User: The target is a MaoC-like protein from Leptospira.

Target sequence: MKENDAFEEEVIFSQEDVRKYADMSGDYNPIHFDSEYTKKTIFKFPIMHGLIGASAFSRILGTIFPGEGTIYRKQSLNFIQPMFVEQKYKVILKIMEIDSIKGSARIETKIINLEGSVVLSGEAIVYNEKFKFG

Starting nanobody, numbered sequentially along the chain: QVQLQESGGGLVQAGGSLRLSCAASGSLSSINIYGWYRQAPGKLRELVAAILGYTTTNYADSVKGRFTISRDNAKNTVYLQMNSLKAEDTAVYYCNAVKLLWFDGPEYWGQGTQVTVSS

A model of the two together, with the target as the first chain:
Amino acid sequence: MKENDAFEEEVIFSQEDVRKYADMSGDYNPIHFDSEYTKKTIFKFPIMHGLIGASAFSRILGTIFPGEGTIYRKQSLNFIQPMFVEQKYKVILKIMEIDSIKGSARIETKIINLEGSVVLSGEAIVYNEKFKFG
Amino acid sequence: QVQLQESGGGLVQAGGSLRLSCAASGSLSSINIYGWYRQAPGKLRELVAAILGYTTTNYADSVKGRFTISRDNAKNTVYLQMNSLKAEDTAVYYCNAVKLLWFDGPEYWGQGTQVTVSS
């Protein structure tokens, strides 16, 4: 793997994903669930927990790119627009910098909607032996 | 920089039908949510119907089963099909669009179109 290598994947989240996240985290904020509550907002629909979107970064880093053996050290996140269930998004990861001595990489992580607008941005610092010397 | 123009309002007898149109123009990127609101004299503006993307919809209880919101992407037009109209549906109907640059808008509104239902 080398600097400027990139990965992208289409994703769709479900209301079941939202429920599972809430059950695990305890975050039952009505903005994520209550149709009557959210009809009174500019969104008009429930919005996803922002960290559900970010969970796609964790899955891709740990299973695909760079894959097995990846350990998170740091993740920054900017929640730019709300995300909604049953809508298509594109997750994009790009290797910006590799430290081949330490076996670490700085990876740009973002999610865009179908119009190409960024809805979630950030950066990961990860460790994987794949980044060591080659 | 988004303009919304409603049309299709008018006078109709109770039990009748009307189809409202909302033509959107200008910088339409990042607009993913459209809505129809209505306001009767002396009452608060209320959400009637909303559409997220092309298929996800939400309706006020008072119009469920009678009204249908839809979009035509090729024409940049949002529709409200109103069937089985009642006197209570008499109001000015407004088209709404939300450009999600952040979590707080902006919102855009049309000038409104009058719907009057007579018995």
């Amino acid at each position: 793997m080398k600097e400027n290598d990139a990965f992208e994947e289409e994703v769709i989240f479900s209301q079941e994903d939202v429920r599972k996240y809430a059950d695990m985290s305890g975050d039952y904020n009505p903005i994520h669930f209550d149709s009557e509550y959210t009809k009174k907002t500019i969104f008009k629909f429930p919005i996803m927990h922002g960290l559900i979107g970010a969970s796609a970064f964790s899955r891709i880093l740990g299973t695909i790119f760079p894959g097995e053996g990846t350990i998170y050290r740091k993740q920054s996140l900017n929640f730019i627009q709300p995300m909604f269930v049953e809508q298509k998004y594109k997750v994009i990861l790009k290797i910006m910098e590799i430290d081949s001595i330490k076996g670490s990489a700085r990876i740009e992580t973002k999610i865009i909607n179908l119009e190409g607008s960024v809805v979630l941005s950030g950066e990961a610092i990860v460790y994987n032996e794949k980044f060591k010397f080659g | 920089q988004v303009q919304l123009q409603e049309s299709g309002g008018g006078l109709v007898q109770a039990g009748g039908s009307l189809r409202l149109s909302c033509a959107a123009s200008g910088s339409l990127s990042s607009i993913n949510i459209y809505g129809w609101y209505r306001q009767a004299p002396g009452k608060l503006r209320e959400l009637v119907a909303a559409i997220l993307g092309y298929t996800t919809t939400n309706y006020a209880d008072s119009v469920k089963g009678r009204f249908t919101i839809s979009r035509d992407n090729a024409k940049n037009t949002v529709y409200l099909q109103m069937n089985s109209l009642k006197a209570e549906d008499t109001a000015v109907y407004y088209c709404n669009a939300v450009k999600l640059l952040w979590f707080d808008g902006p919102e855009y509104w049309g000038q409104g179109t009058q719907v009057t239902v007579s018995s």

Model: All structures and binding effects here are predictions, so experiments might show something different.

User: Would I33T, Y34S, N58F and V98K raise or lower predicted binding? Binder I33 contacts target F43, K44 and F84, Y34 grazes target K44, N58 hydrogen-bonds to that lysine's backbone, and V98 meets target I42.

Model: Lower it sharply, most likely. No reliable pose emerges, so contacts cannot explain the loss. The starting design remains the incumbent, the base for each variant until one improves on it.

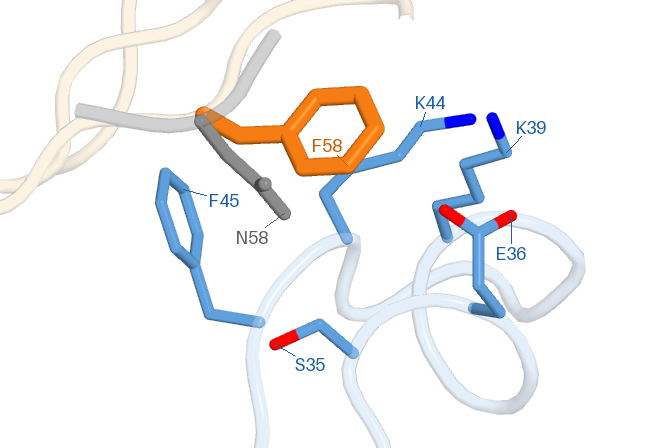
N58F is shown near target K39, K44 and F45, with the old side chain gray, the new one orange and target residues blue. Throughout, dashed lines are the polar contacts of just the one model drawn; only those that persist from model to model count as bonds in the text.

User: Comment on whether L52P, L101N and F103G favour or disfavour modelled binding. Binder L52 rests on target F45, F84 and Q87, L101 skims target I80 and Q81, and F103 covers target F43 and F79 through P82.

Model: They strongly disfavour predicted binding. The pose is uncertain, but stripping away hydrophobic side chains may be responsible.

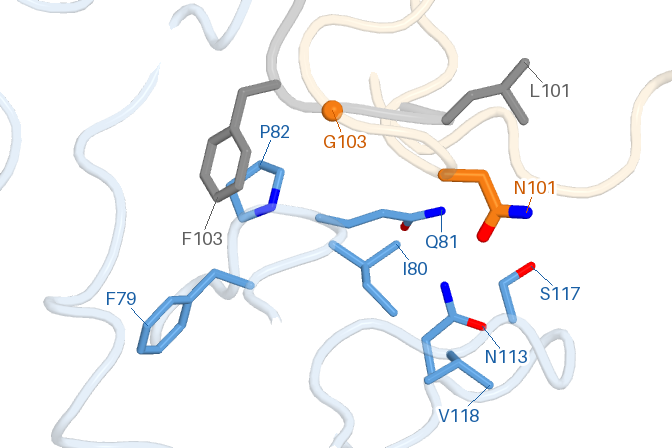
F103G and L101N are overlaid on the earlier pose, near target F79 through P82.

User: Do L52T, L100N and F103T help or hurt? Alongside the two positions just described, binder L100 contacts target F43, P82 and F84.

Model: They hurt badly in the prediction, leaving no dependable pose. Small polar groups probably cover the target's phenylalanines poorly.

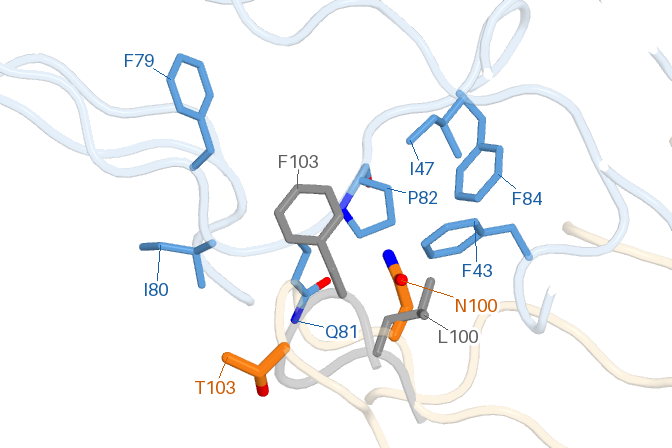
F103T and L100N are overlaid on the earlier pose, near target F43, P82 and F84.

User: I'm worried Y34R, I51N, G53R and Y59N might wreck computed binding. Should I be? The first three positions brush target K44, F45 and Q87 respectively, and binder Y59's backbone hydrogen-bonds to target K39.

Model: Yes, binding is predicted to worsen greatly. Arginines may be unwelcome near the target's lysines, though no trustworthy pose supports this.

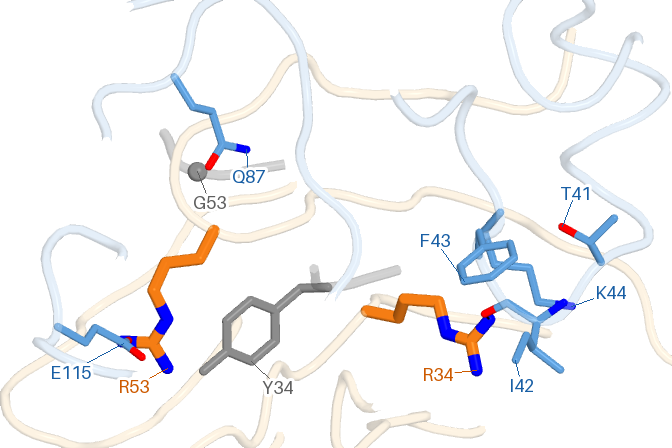
Y34R and G53R appear with target K44, Q87 and E115.

User: Against the incumbent, would G35R, N58W, N96E and W102Y be expected to raise or lower binding? Binder G35 grazes target K44, binder N58 and N96 hydrogen-bond to it, and W102 skims target I80 and P82.

Model: Lower it considerably, most likely. Binder Y102 spreads over target F43 and F79 through P82, but target K44 loses its hydrogen bonds to binder positions 37, 58 and 96 and gains a positive neighbour in R35. Disturbing the lysine's surroundings probably outweighs the gain.

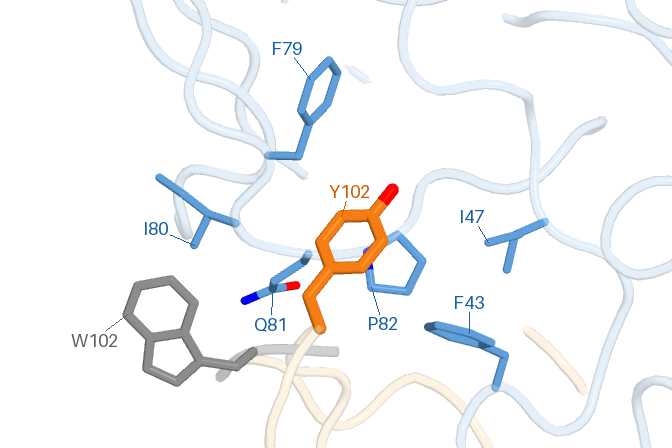
W102Y appears with target F43 and F79 through P82.

User: Do A50F, I51M, T57L and N58Y favour or disfavour predicted binding? All four positions border target F45, and binder A50 and N58 also touch target K44.

Model: They heavily disfavour modelled binding. Placement is unreliable, though two added rings could crowd this loop.

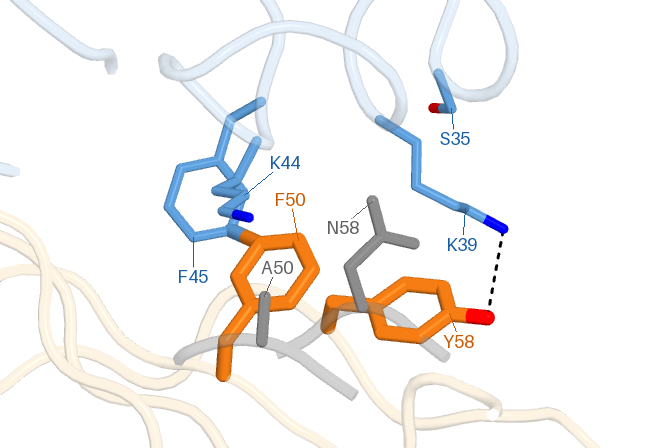
N58Y and A50F appear with target K39, K44 and F45.

User: Do S30G, N32Q, N58I and F103E help or hurt? Binder S30 grazes target S117, N32 lacks a steady partner, N58 meets target K39, K44 and F45, and F103 covers the target's F43/F79 patch.

Model: They are predicted to hurt severely. Binder Q32 hydrogen-bonds to target Q81, but E103 leaves the patch and target K44 loses hydrogen bonds from binder positions 58 and 96. These losses may act together.

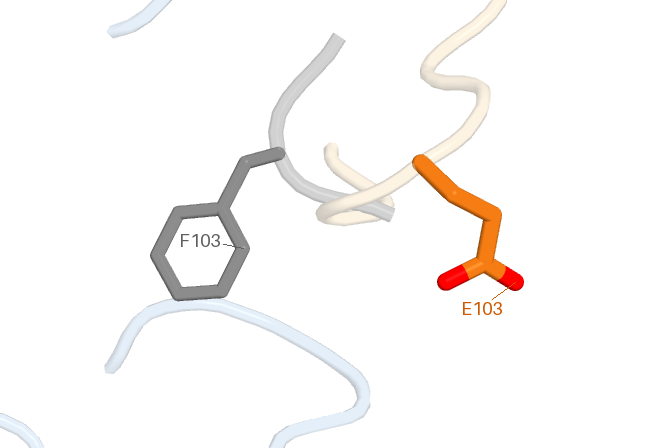
F103E is shown with the old binder overlaid on the new pose and no target residue close enough to draw.

User: Should I worry that I33V, G53N, W102Y and F103Y might wreck modelled binding? Binder I33 meets target F43, K44 and F84, G53 grazes target Q87, and W102 skirts the patch that F103 covers.

Model: No, they should enhance predicted binding, and this becomes the incumbent. Binder V33 meets target K44 and F45, N53 hydrogen-bonds to target Q87, Y102 pairs backbones with target I80, and Y103 additionally reaches target I47. Adding hydrogen bonds while keeping aromatic cover plausibly helps, though no mutation is isolated.

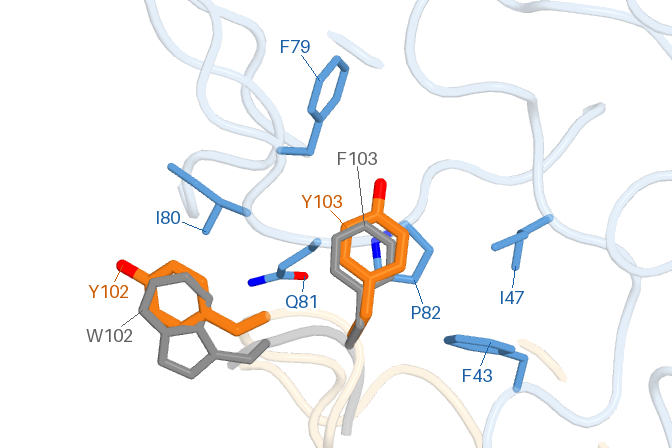
F103Y and W102Y appear with target F43, I47 and I80.

User: Would Y54S, T55G and T56R be expected to raise or lower binding? Binder Y54 has no stable contact, T55 brushes target Q87, and T56 rests on target F45.

Model: Raise it, most likely, so all three carry forward. Binder S54 meets target Q87, R56 lies against target F45, and N53 switches its hydrogen bond to target E115. Smaller residues may let the loop settle, while arginine's long side chain suits an aromatic face.

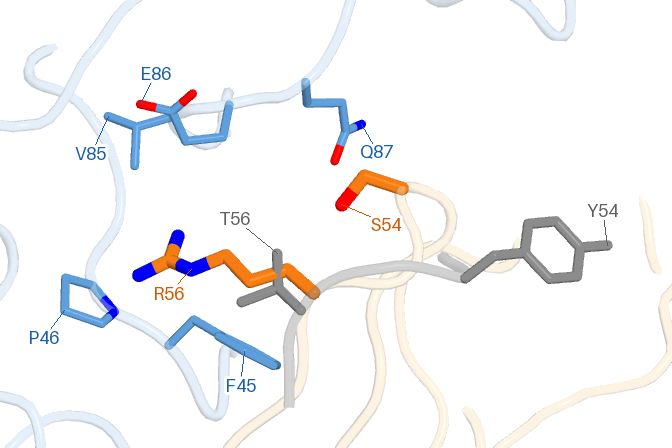
T56R and Y54S appear with target F45 and Q87.

User: Comment on whether G35S, I51S, Y59M and L100F favour or disfavour computed binding. Binder G35 and I51 graze target K44 and F45 respectively, Y59's backbone bonds to target K39, and L100 contacts target I42, F43, P82 and F84.

Model: They strongly disfavour it in the prediction. The mutated positions keep their partners, but hydrogen bonds from binder N32 to target Q81 and binder N53 to target E115 disappear. The contacts hardly explain so large a drop.

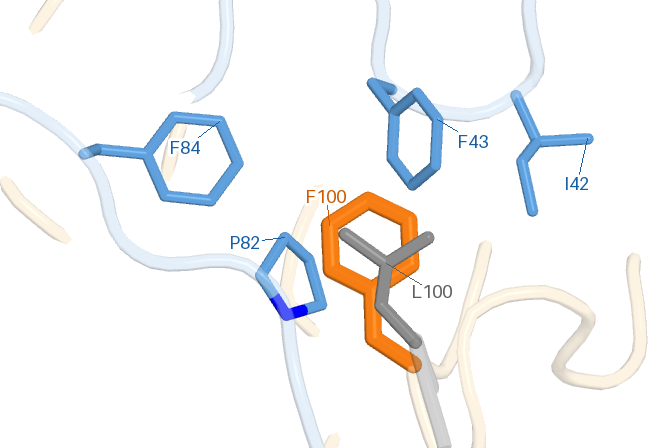
L100F appears with target I42, F43, P82 and F84.

User: Do G35E, I51V, S54V and Y103R help or hurt? The first three positions border target K44, F45 and Q87 respectively, and binder Y103 covers the target's F43/F79 patch.

Model: They hurt computed binding badly. Binder E35 forms a salt bridge with target K44, but binder Y37 loses that lysine. Binder R103 leaves the patch, which Y102 partly takes over. The new charge pair may be poor compensation for the original fit.

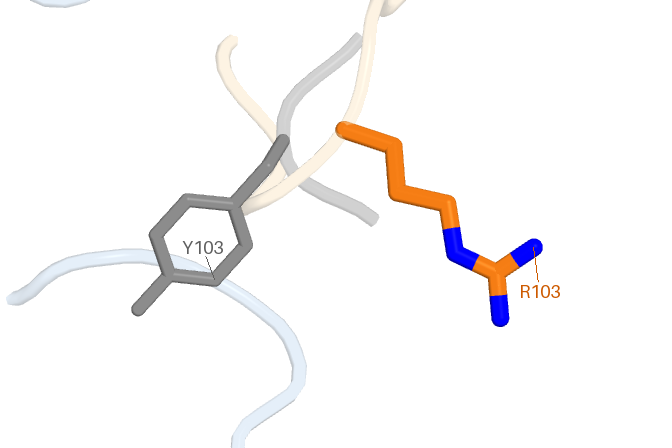
Y103R is shown with the old binder overlaid on the new pose and no target residue within drawing range.

User: I'm worried about N32Q, L52P and Y102W. Should I be? Binder N32 hydrogen-bonds to target Q81, L52 contacts target F45 and F84, and Y102 pairs with target I80.

Model: Yes, binding is predicted to worsen. Binder Q32 and W102 keep their hydrogen bonds and add packing, but P52 loses both target phenylalanines, a plausible cause.

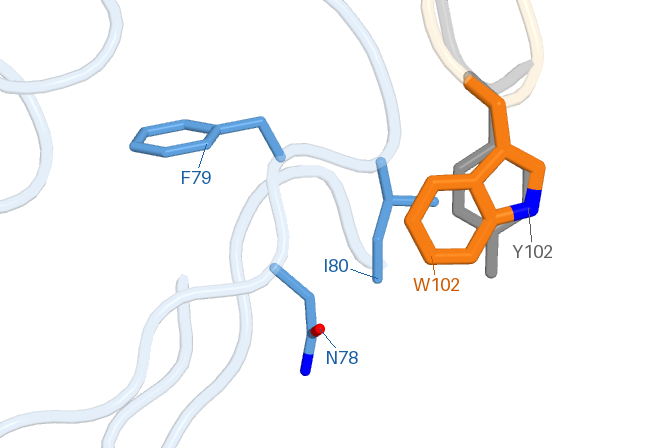
Y102W appears with target N78, F79 and I80.

User: Would G35L, S54N, R56E and D104K raise or lower predicted binding? In order, the old residues graze target K44, meet target Q87, rest on target F45 and skim target I42.

Model: Lower it steeply, most likely. Binder N54 gains a hydrogen bond to target V85, and E56 retains target F45. However, binder L35 presses on target K44 while binder V33 and Y37 lose their packing there, suggesting that it intrudes on the lysine's pocket.

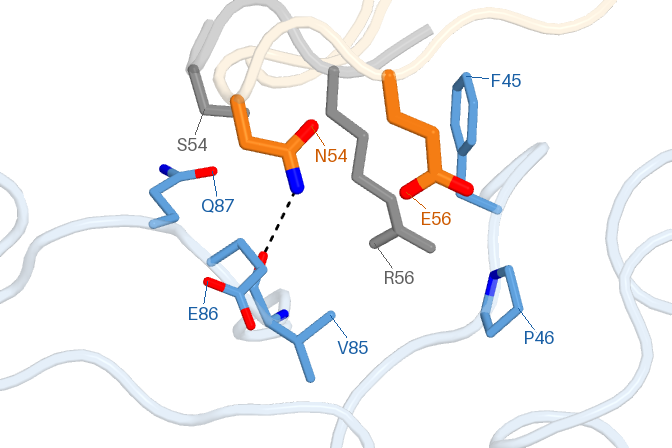
S54N and R56E appear with target F45, V85 and Q87.

User: Do S30Q, N58D, L100Y and G105L favour or disfavour modelled binding? Binder S30 and N58 hydrogen-bond to target S117 and K44 respectively, L100 lies among target I42, F43, P82 and F84, and G105 grazes target I42.

Model: They disfavour predicted binding. Both hydrogen bonds vanish. Binder L105 gains target I42 and F43, but Y100 loses target I42, and Y102 loses its backbone pairing with target I80. Extra bulk may be shifting CDR3.

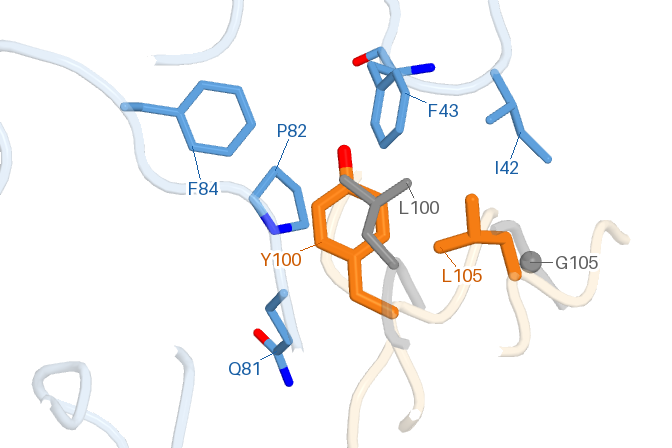
L100Y and G105L appear with target I42, F43 and F84.

User: Do S54P, L100T, Y102H and G105D help or hurt? Binder S54 meets target Q87, L100 fills that same hydrophobic site, Y102 pairs with target I80, and G105 skims target I42.

Model: They are expected to hurt greatly. Binder T100 touches only target Q81, H102 loses the backbone pairing, and Y103 sheds several contacts. Reduced hydrophobic cover is a likely reason.

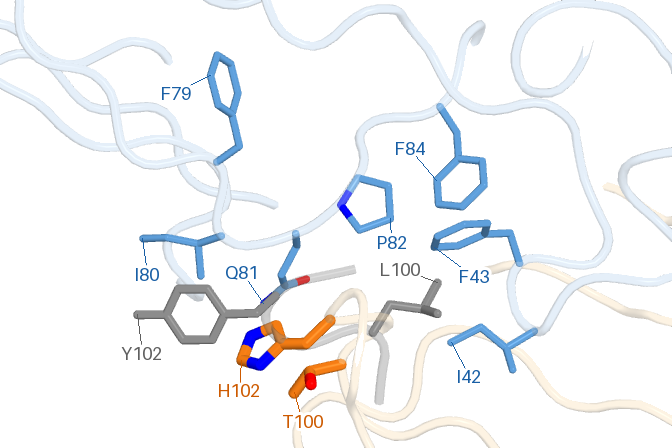
L100T and Y102H appear with target F43, I80, Q81 and F84.

User: Should I worry that V98A, L101N, Y103D and P106R might wreck computed binding? Binder V98 meets target I42, L101 brushes target I80 and Q81, Y103 covers the target's F43/F79 patch, and P106 has no steady partner.

Model: No, predicted binding improves, making this the incumbent. Binder D103 leaves the patch, but Y102 takes over target F43 and F79. Binder N101 hydrogen-bonds to target Q81, while A98 retains target I42 and R106 grazes it. One ring apparently suffices here, perhaps aided by the new hydrogen bond.

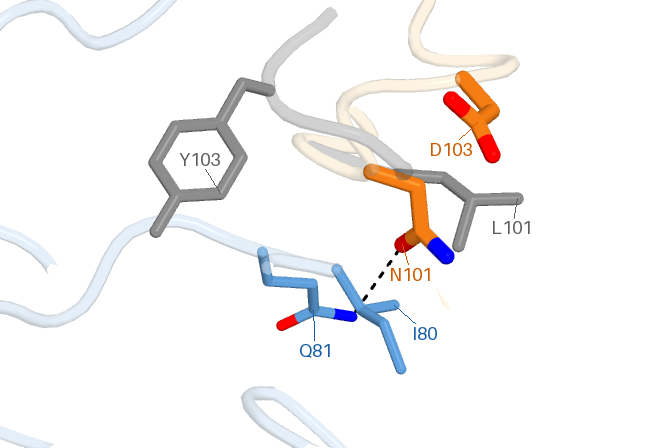
Y103D and L101N appear near target I80 and Q81, with the old binder overlaid on the new pose.

User: Would S30G, I31V and N58L be expected to raise or lower binding? Binder S30 and I31 lack stable contacts, while N58 touches target K39 and F45 and hydrogen-bonds to target K44's backbone.

Model: Neither; predicted binding is about unchanged, so the incumbent stays. Binder L58 keeps the packing without the hydrogen bond, suggesting that this bond is dispensable here.

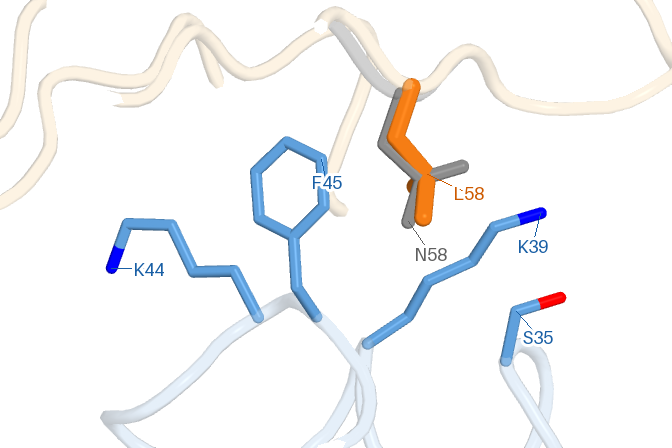
N58L appears with target K39, K44 and F45.

User: Which design comes out best, and what does this target want?

Model: The best carries I33V, G53N, Y54S, T55G, T56R, V98A, L101N, W102Y, F103D and P106R. It has a confidently modelled interface and is predicted to bind far better than the start.

Final sequence: QVQLQESGGGLVQAGGSLRLSCAASGSLSSINVYGWYRQAPGKLRELVAAILNSGRTNYADSVKGRFTISRDNAKNTVYLQMNSLKAEDTAVYYCNAAKLNYDDGREYWGQGTQVTVSS

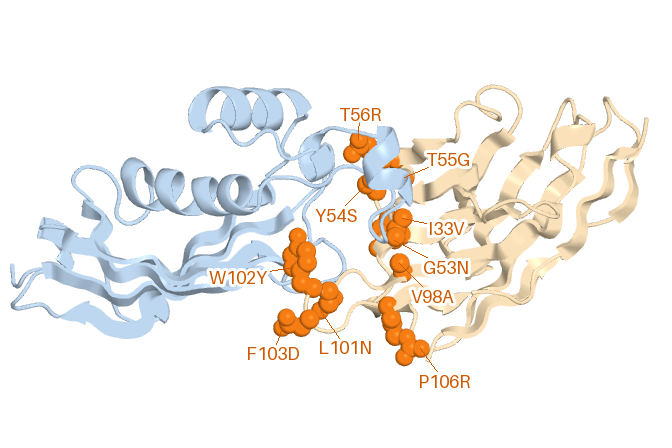
The whole final complex shows the target in pale blue, the binder in pale orange and side chains changed from the start as orange spheres.

The predictions favour enclosing target K44 with binder V33, Y37, L47 and A50, with hydrogen bonds from Y37 and N96 and a salt bridge from E107. They favour leucines at binder positions 52 and 100 against the target's phenylalanines, and an aromatic ring at 102 or 103 over target F43 and F79 through P82. Small polar residues suit the rim, with binder N32 and N101 at target Q81, N53 at target E115 and S54 at target Q87.

They argue against adding a side chain at binder G35, replacing I51, L52 or L100, or placing a ring at 58. Every such variant fares worse, although always with other mutations, so individual blame remains an inference.